# Mutations in a minibinder against a Methylobacterium protein

The starting design was a 63-residue, three-helix minibinder that sat against its target using helix 2, helix 3 and the loop between them. The target was a Methylobacterium protein of unassigned function, possibly a single domain of it. All structures and outcomes here were computed, so each statement about binding is a prediction from a modelled interface, not a measurement.

Target sequence: MGRAWCVAGAAAAMVLVGSRACAEDAFEGRYLQNRPCRGDRTDPPSLRVTITPQQITYAGGTCAIKTRRGEGSRLIFGVACRFRSGITMGSDIVFTRQRGGVWHMIQGDGDFEADIYRCPD

Starting binder sequence: MKTFEEVIEELVEELKEEIKKTGDTEKAFRKILLKMFHNIGDLSDEEFKEMYEILKRVVEELA

Backbone model:
């Protein structure tokens, strides 16, 4: 099974891509709020954020993603959040892409803001 | 690092300010709960309940 299909790109110099388009676009992952993520036990558990296609998980609870859309450097999520206590509330979360795997997060029409830093894989 | 007392005092003051600003007690309460959701990740379930009850009583007193 050595056919890595590396061959396809040769004739399309203009297409330069022969690339795997799936790796750099993933928004899902592990993040740390308000400070760079080391990806190890020194990262405070209370600041960890985990993003999957279905939900965004914080230390205080989980936000189920109900709707999503993109506008350039922004990702806009309509979410339903549930505290560990069982209390629920709906809101929007807007993520604006920054540099270096950082996103600026705004929730509740600016009621909460944080930068989230992507953890190494 | 903020103590439990400092956190709840700040939340109560912010709740009161928001109620005065908007005149919408329920919306103000929900906004403060959102801050708890993000800023109080180390609290036990019992501590969550205690803060929630304190904020709820403030809402009842101001309503």
């Amino acid at each position: 099974m050595g056919r890595a299909w590396c061959v396809a790109g040769a004739a399309a110099a203009m297409v330069l891509v022969g690339s795997r388009a799936c790796a750099e676009d993933a928004f899902e992952g592990r993040y740390l709020q308000n400070r760079p993520c080391r990806g190890d036990r020194t990262d405070p558990p209370s600041l960890r954020v985990t993003i999957t296609p279905q939900q965004i998980t914080y230390a205080g609870g989980t936000c189920a993603i109900k709707t999503r859309r993109g506008e350039g450097s922004r990702l806009i999520f309509g979410v339903a959040c549930r505290f560990r206590s069982g209390i629920t509330m709906g809101s929007d979360i807007v993520f604006t892409r920054q540099r270096g795997g950082v996103w600026h997060m705004i929730q509740g029409d600016g009621d909460f803001e944080a930068d989230i830093y992507r953890c190494p894989d | 690092m903020k103590t439990f007392e400092e956190v709840i005092e700040e939340l109560v003051e912010e709740l009161k300010e928001e109620i005065k600003k908007t005149g919408d007690t329920e919306k103000a309460f929900r906004k403060i709960l959102l801050k708890m959701f993000h800023n109080i990740g180390d609290l036990s379930d019992e501590e969550f309940k205690e803060m929630y009850e304190i904020l709820k009583r403030v809402v009842e007193e101001l309503a």

On binder helix 2, Arg30, Leu33 and Leu34 gathered around target Met89, Lys31 met target Asp111, and Phe37 and His38 lay against target Tyr58. On helix 3, Asp45 formed a salt bridge with target Arg84, while Phe48 and Tyr52 rested on target Phe83 and Ile87, respectively. Each mutant was made from and compared with the template, the best design up to that point.

## 1. K35R

Binder Lys35, on helix 2, had no lasting contact with the target. Our calculations indicated that K35R was neutral toward complex formation, and the template was kept. Arginine found no partner either, which probably explains why exchanging these positive side chains mattered little.

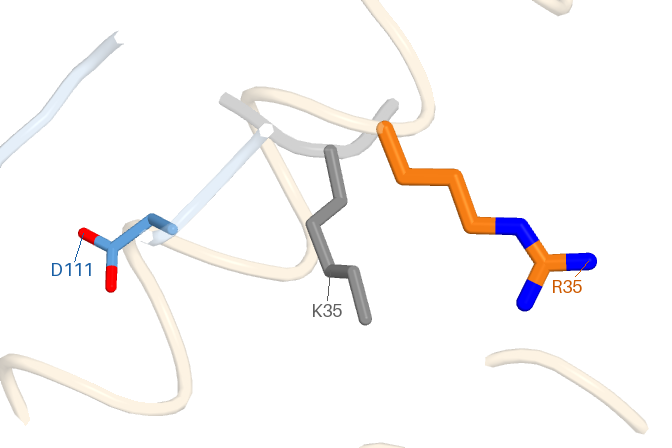
K35R near target Asp111, with the old side chain gray, the new one orange and target residues blue. Here and below, any dashes link polar atoms that lie close in one sampled model; some don't hold up in repeat predictions, and the text doesn't count them.

## 2. Y52N

Binder Tyr52, on helix 3, leaned on target Ile87. Y52N was expected to leave binding about as it was, and was not adopted. Asparagine still touched Ile87 and hydrogen-bonded to target Ser85, while binder Asn39 and Gly41 gained contacts with target Phe112 and Arg84, respectively. These additions may have offset the lost ring.

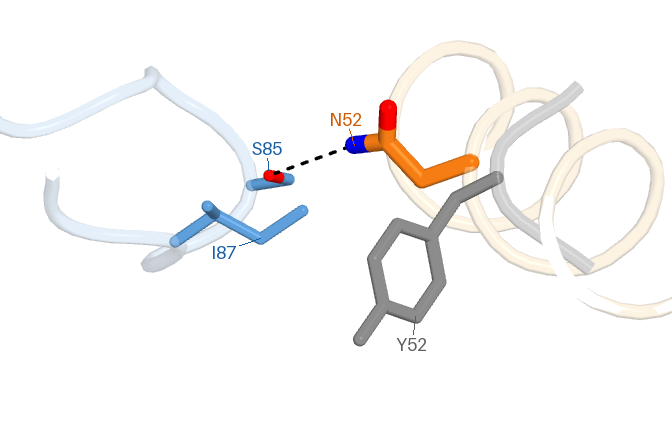
Y52N beside target Ser85 and Ile87.

## 3. H38N

Binder His38, on helix 2, lay against target Tyr58 and Phe112 and hydrogen-bonded to Gln107. Consider H38N, which tended to worsen predicted binding and was dropped. The mutant could not be placed reliably on the target. Asparagine can form hydrogen bonds, but probably offered too little surface to these aromatic neighbours.

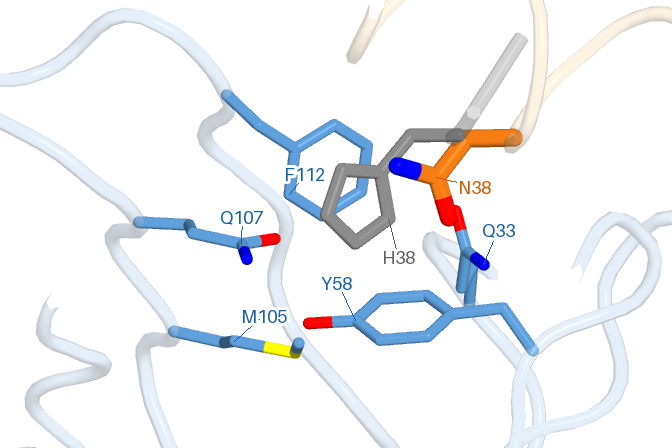
H38N among target Tyr58, Gln107 and Phe112.

## 4. L43R

Binder Leu43, in the loop, made a backbone hydrogen bond to target Arg84. After L43R, the predicted affinity was about the same, so the template stood. The bond persisted, as is reasonable for an interaction that does not use the binder's side chain.

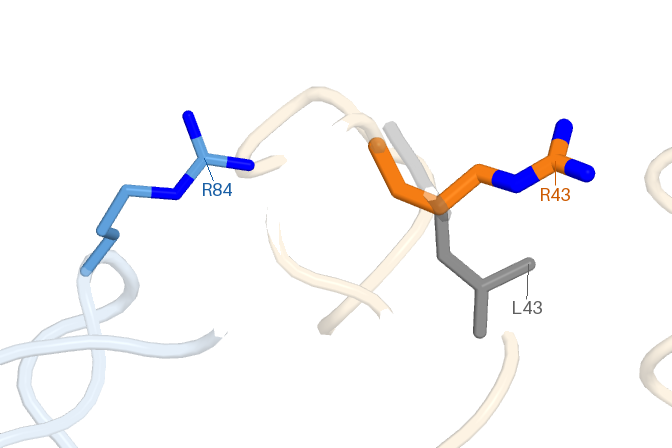
L43R beside target Arg84.

## 5. F37Y

Binder Phe37, on helix 2, covered target Tyr58, Gly60 through Cys63, Cys81 and Phe83. Upon F37Y, the complex was predicted to form more readily, and this mutant became the template. Tyr37 rested on target Gly60 and Phe83, shared a backbone hydrogen bond with Gly60 and hydrogen-bonded to Ser85. Binder Lys27 also reached the backbone of target Asp109. The added hydroxyl probably suited a site where a polar loop residue borders an aromatic surface.

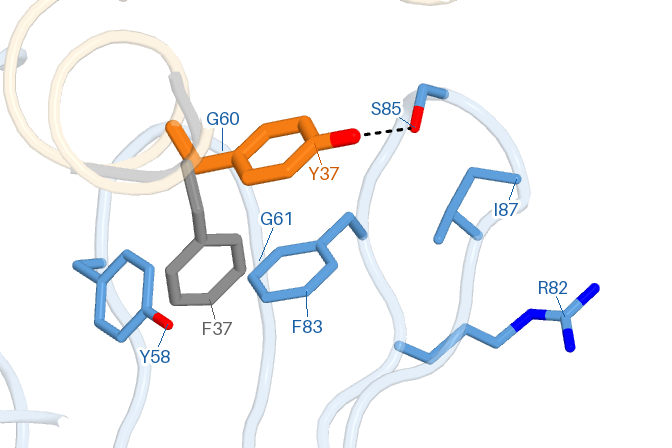
F37Y with target Tyr58, Gly60, Phe83 and Ser85.

## 6. Y52W

Binder Tyr52 still rested on Ile87, in a target strand. Our calculations indicated that Y52W strongly disfavored complex formation, and it was discarded. No dependable arrangement of the complex emerged, so it is only a guess that the larger ring system did not fit.

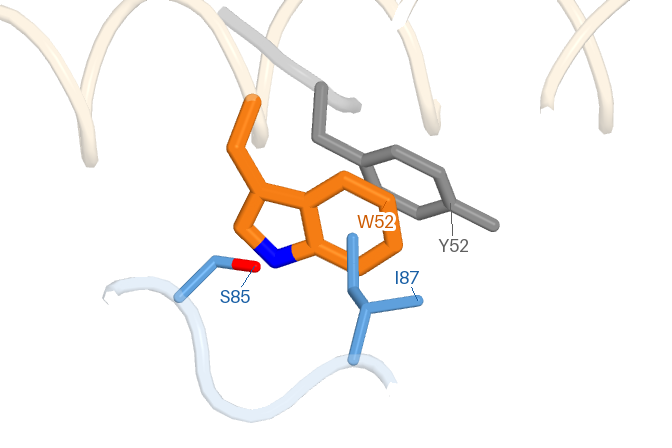
Y52W beside target Ser85 and Ile87.

## 7. I40F/D42W/L43D

In the binder loop, Ile40 grazed target Ala59, Asp42 had no stable partner, and Leu43 bonded through its backbone to target Arg84. I40F/D42W/L43D was expected to improve binding greatly, and all three mutations entered the template.

Phe40 brushed target Ser46 and Ala59, Trp42 took over the backbone bond to Arg84, and Asp43 only skimmed that arginine. Binder Tyr52 gained contact with target Ser85. The loop may have settled into a better shape, but these modest changes do not fully explain the gain, and no single mutation can be credited.

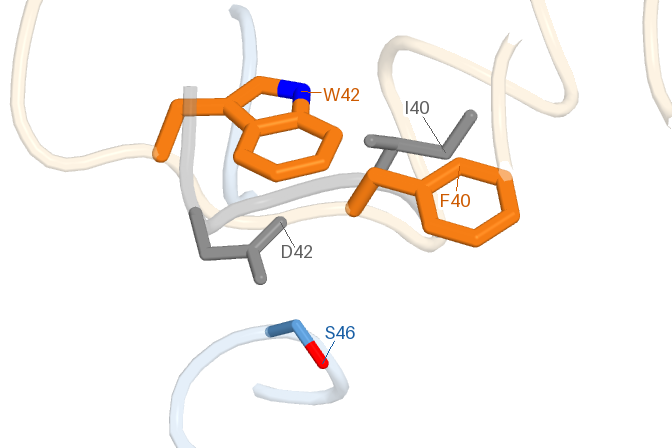
I40F and D42W near target Ser46.

## 8. F48L

Binder Phe48, on helix 3, now lay across target loop residues Gly60, Arg84 and Ser85. Consider F48L, which tended to worsen modelled binding sharply and was not kept. The mutant's position on the target was uncertain. Leucine is hydrophobic but lacks the broad, flat face that probably fitted these loops.

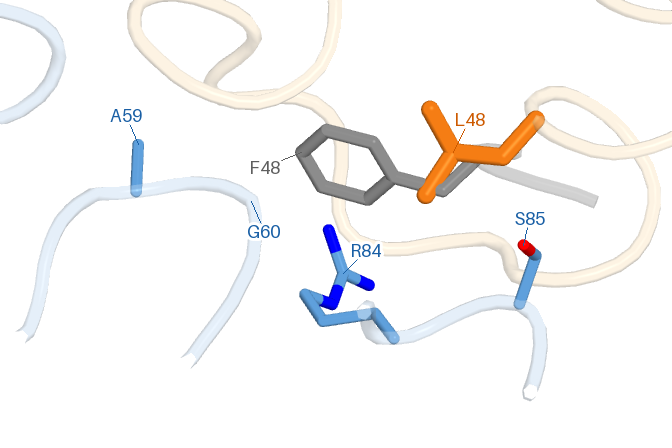
F48L with target Gly60, Arg84 and Ser85.

## 9. E13K/W42D/F48L

Binder Glu13, on helix 1, had no persistent target contact, Trp42 bonded through its backbone to target Arg84, and Phe48 covered target Gly60, Arg84 and Ser85. After E13K/W42D/F48L, the computed affinity was far lower, leaving the template unchanged. No clear binding mode appeared. F48L alone had been very damaging and could account for this, so the other mutations cannot be judged.

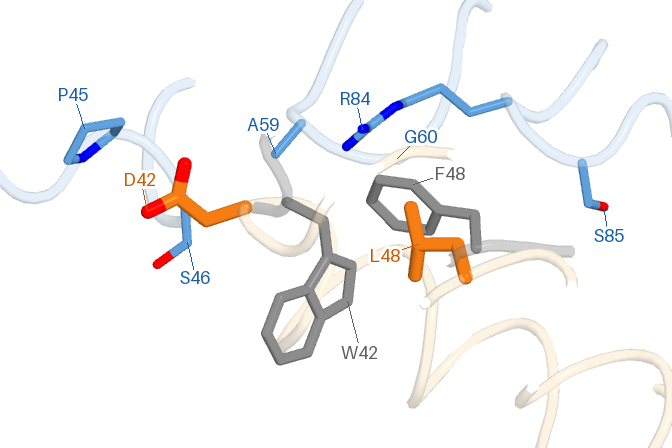
W42D and F48L near target Ser46, Gly60, Arg84 and Ser85.

## 10. K49S

Binder Lys49, on helix 3, made only glancing contact with target Ser85. Upon K49S, the complex was predicted to form far less readily, and lysine stayed. Serine actually gained a hydrogen bond to the Ser85 backbone, so the contacts do not explain the loss.

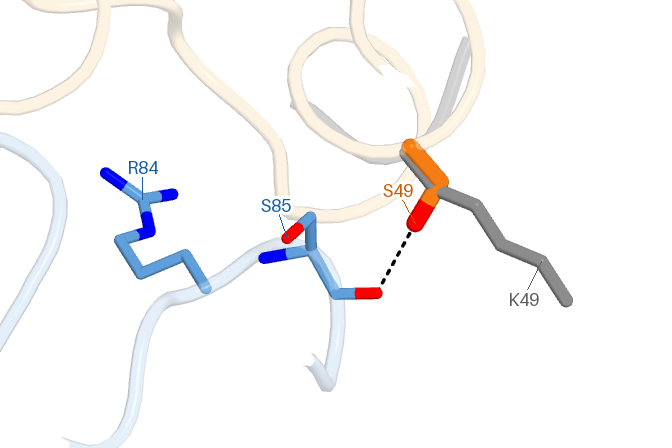
K49S beside target Arg84 and Ser85.

## 11. L34V

Binder Leu34, on helix 2, nestled among target Phe83, Met89, Gln107 and Phe112. Our calculations indicated that L34V strongly disfavored complex formation, and it was rejected. The model gave no trustworthy placement. Valine is shorter and less suited to helices, so it may have left this largely hydrophobic patch unfilled or unsettled the helix.

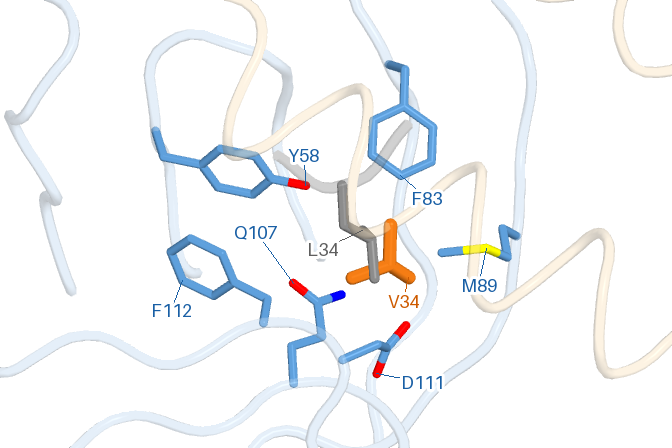
L34V among target Phe83, Met89, Gln107 and Phe112.

## 12. H38W

Binder His38 now touched target Tyr58, Met105 and Phe112, with a hydrogen bond to Gln107 and a backbone bond to Gln33. H38W was expected to improve binding and was carried forward. Tryptophan preserved these interactions and also reached Val49 and Ile56 in the target's strands. Its indole probably filled the hydrophobic pocket more completely while still offering a ring NH for hydrogen bonding.

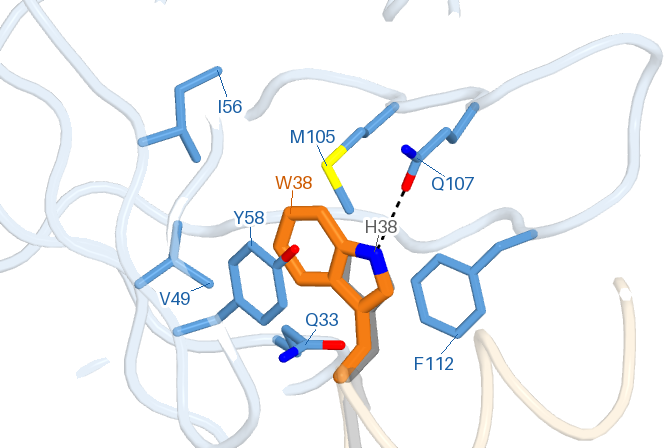
H38W with target Val49, Ile56, Tyr58, Gln107 and Phe112.

## 13. W38F

Binder Trp38 occupied that pocket and hydrogen-bonded to target Gln107. Consider W38F, which tended to worsen predicted binding severely and was set aside. Phenylalanine still touched target Tyr58, Met105 and Phe112, but lost Val49, Ile56 and the Gln107 bond. Binder Lys27 and Asn39 also lost their bonds to target Asp109 and Ser46, respectively. An aromatic ring alone was apparently not enough.

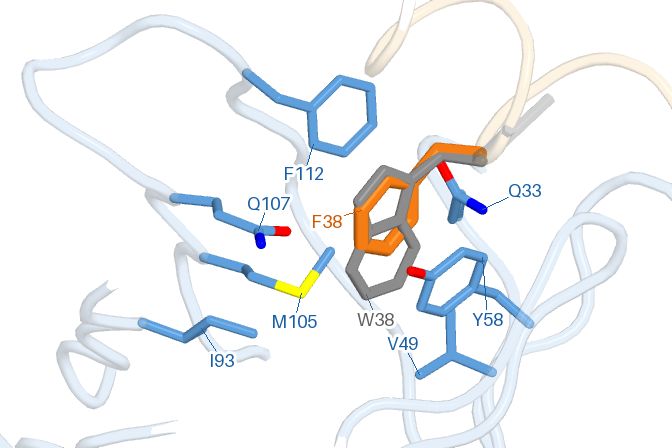
W38F with target Tyr58, Met105, Gln107 and Phe112.

## 14. W38R

Binder Trp38 had nonpolar neighbours in target Val49, Ile56 and Met105. After W38R, the predicted affinity was much lower, and tryptophan remained. The mutant had no well-defined seat on the target. Arginine can donate hydrogen bonds, but burying its charge here would probably be costly.

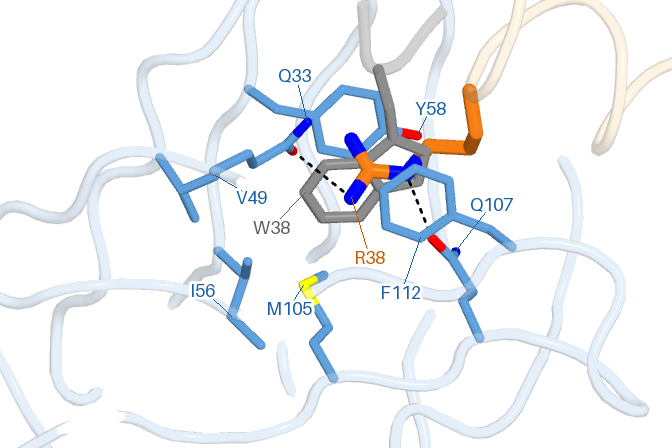
W38R among target Val49, Ile56, Met105 and Gln107.

## 15. F48V

Binder Phe48 still spanned target Gly60, Arg84 and Ser85. Upon F48V, the modelled complex formed less readily, so the template was retained. Valine touched Arg84 and Ser85 but not Gly60. Together with F48L, this suggested that smaller aliphatic side chains could not cover the loops as the ring did.

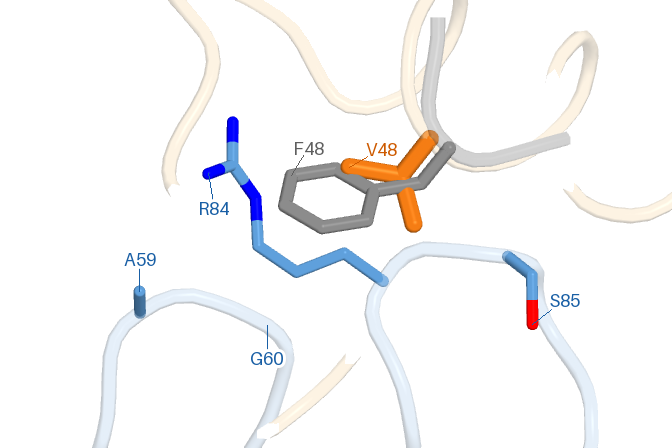
F48V beside target Gly60, Arg84 and Ser85.

## 16. W38M

Binder Trp38 combined packing against target Tyr58 and Phe112 with its bond to Gln107. Our calculations indicated that W38M strongly disfavored complex formation, and it was dropped. No convincing bound structure resulted. Methionine, though hydrophobic, is flexible and has no side-chain donor, so it probably reproduced neither the shape nor the polar contact.

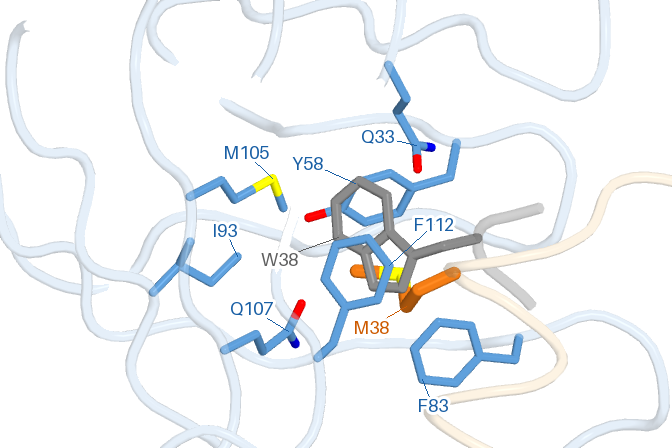
W38M with target Tyr58, Met105, Gln107 and Phe112.

## 17. W38Y/W42D/D43L

Binder Trp38 sat in its pocket, while loop residues Trp42 and Asp43 made backbone hydrogen bonds to target Arg84. W38Y/W42D/D43L was expected to weaken binding greatly and was not adopted. The mutant's contacts could not be established. Losing Trp38 was a plausible cause, given its other replacements, but the loop mutations may have contributed.

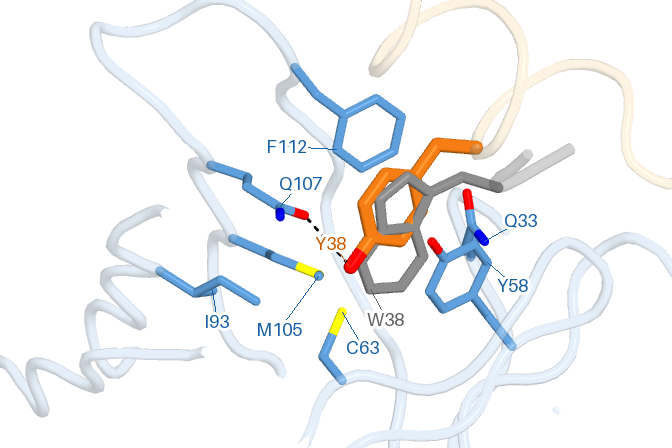
W38Y among target Tyr58, Met105, Gln107 and Phe112.

## 18. G41W

Binder Gly41, in the loop, lay just within reach of target Ser46 and Ala59. Consider G41W, which tended to improve computed binding and joined the template. Trp41 pressed against target Ala59 and the helical residues Pro45 and Ser46. Binder Ser44 replaced Asp43 in bonding to target Arg84, and binder Asn39 lost its backbone bond to target Ser46. Covering surface that glycine had left open probably outweighed that loss.

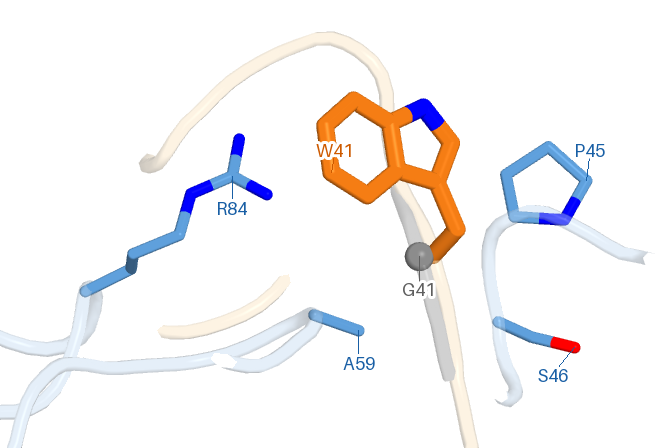
G41W with target Pro45, Ser46, Ala59 and Arg84.

## 19. Y52M

Binder Tyr52 lay against target Ile87. After Y52M, the predicted affinity was far lower, and tyrosine was kept. Methionine held no consistent contact. Binder Trp42 gained packing against target Arg84, but Lys27 and Ser44 lost their bonds to target Asp109 and Arg84, and Tyr37 lost its packing against target Ser85. Since the tolerated asparagine had maintained contact with Ile87, a foothold here may steady the wider interface.

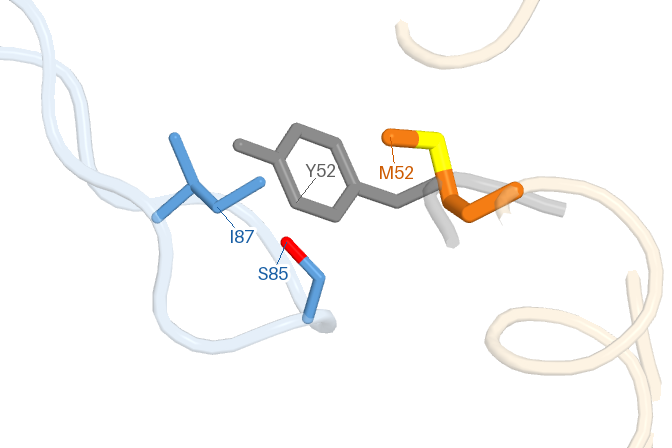
Y52M beside target Ser85 and Ile87.

## The final design and what the target wants

The best design was mutant 18, carrying F37Y/H38W/I40F/G41W/D42W/L43D. It was predicted to bind far better than the start, and its interface was modelled with confidence.

Final binder sequence: MKTFEEVIEELVEELKEEIKKTGDTEKAFRKILLKMYWNFWWDSDEEFKEMYEILKRVVEELA

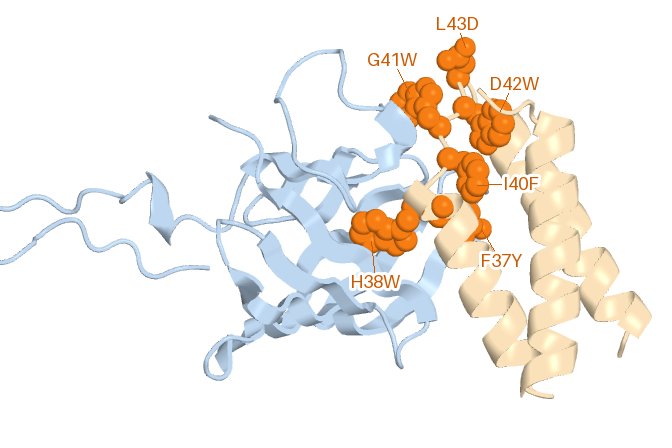
The final complex, with the target pale blue, the binder pale orange and side chains that differ from the start as orange spheres.

On binder helix 2, the predictions favored leucine at 34 against target Phe83 and Met89, tyrosine at 37 to pair packing with a hydrogen bond to target Ser85, and tryptophan at 38 to fill the hydrophobic pocket while bonding to target Gln107. In the loop, they favored Trp41 over target Pro45, Ser46 and Ala59, along with Phe40, Trp42 and Asp43 as a set. Target Arg84 was held by the loop backbone and a salt bridge from binder Asp45. On helix 3, they favored keeping Phe48, Lys49 and a residue at 52 that touches target Ile87, with tyrosine retained and asparagine tolerated in the starting design.

The predictions argued against shortening Leu34, trading Phe48 for a smaller aliphatic residue, placing serine at 49, or using tryptophan or methionine at 52. Most consistently, they disfavored side chains at 38 that did not combine a flat ring with a hydrogen-bonding NH.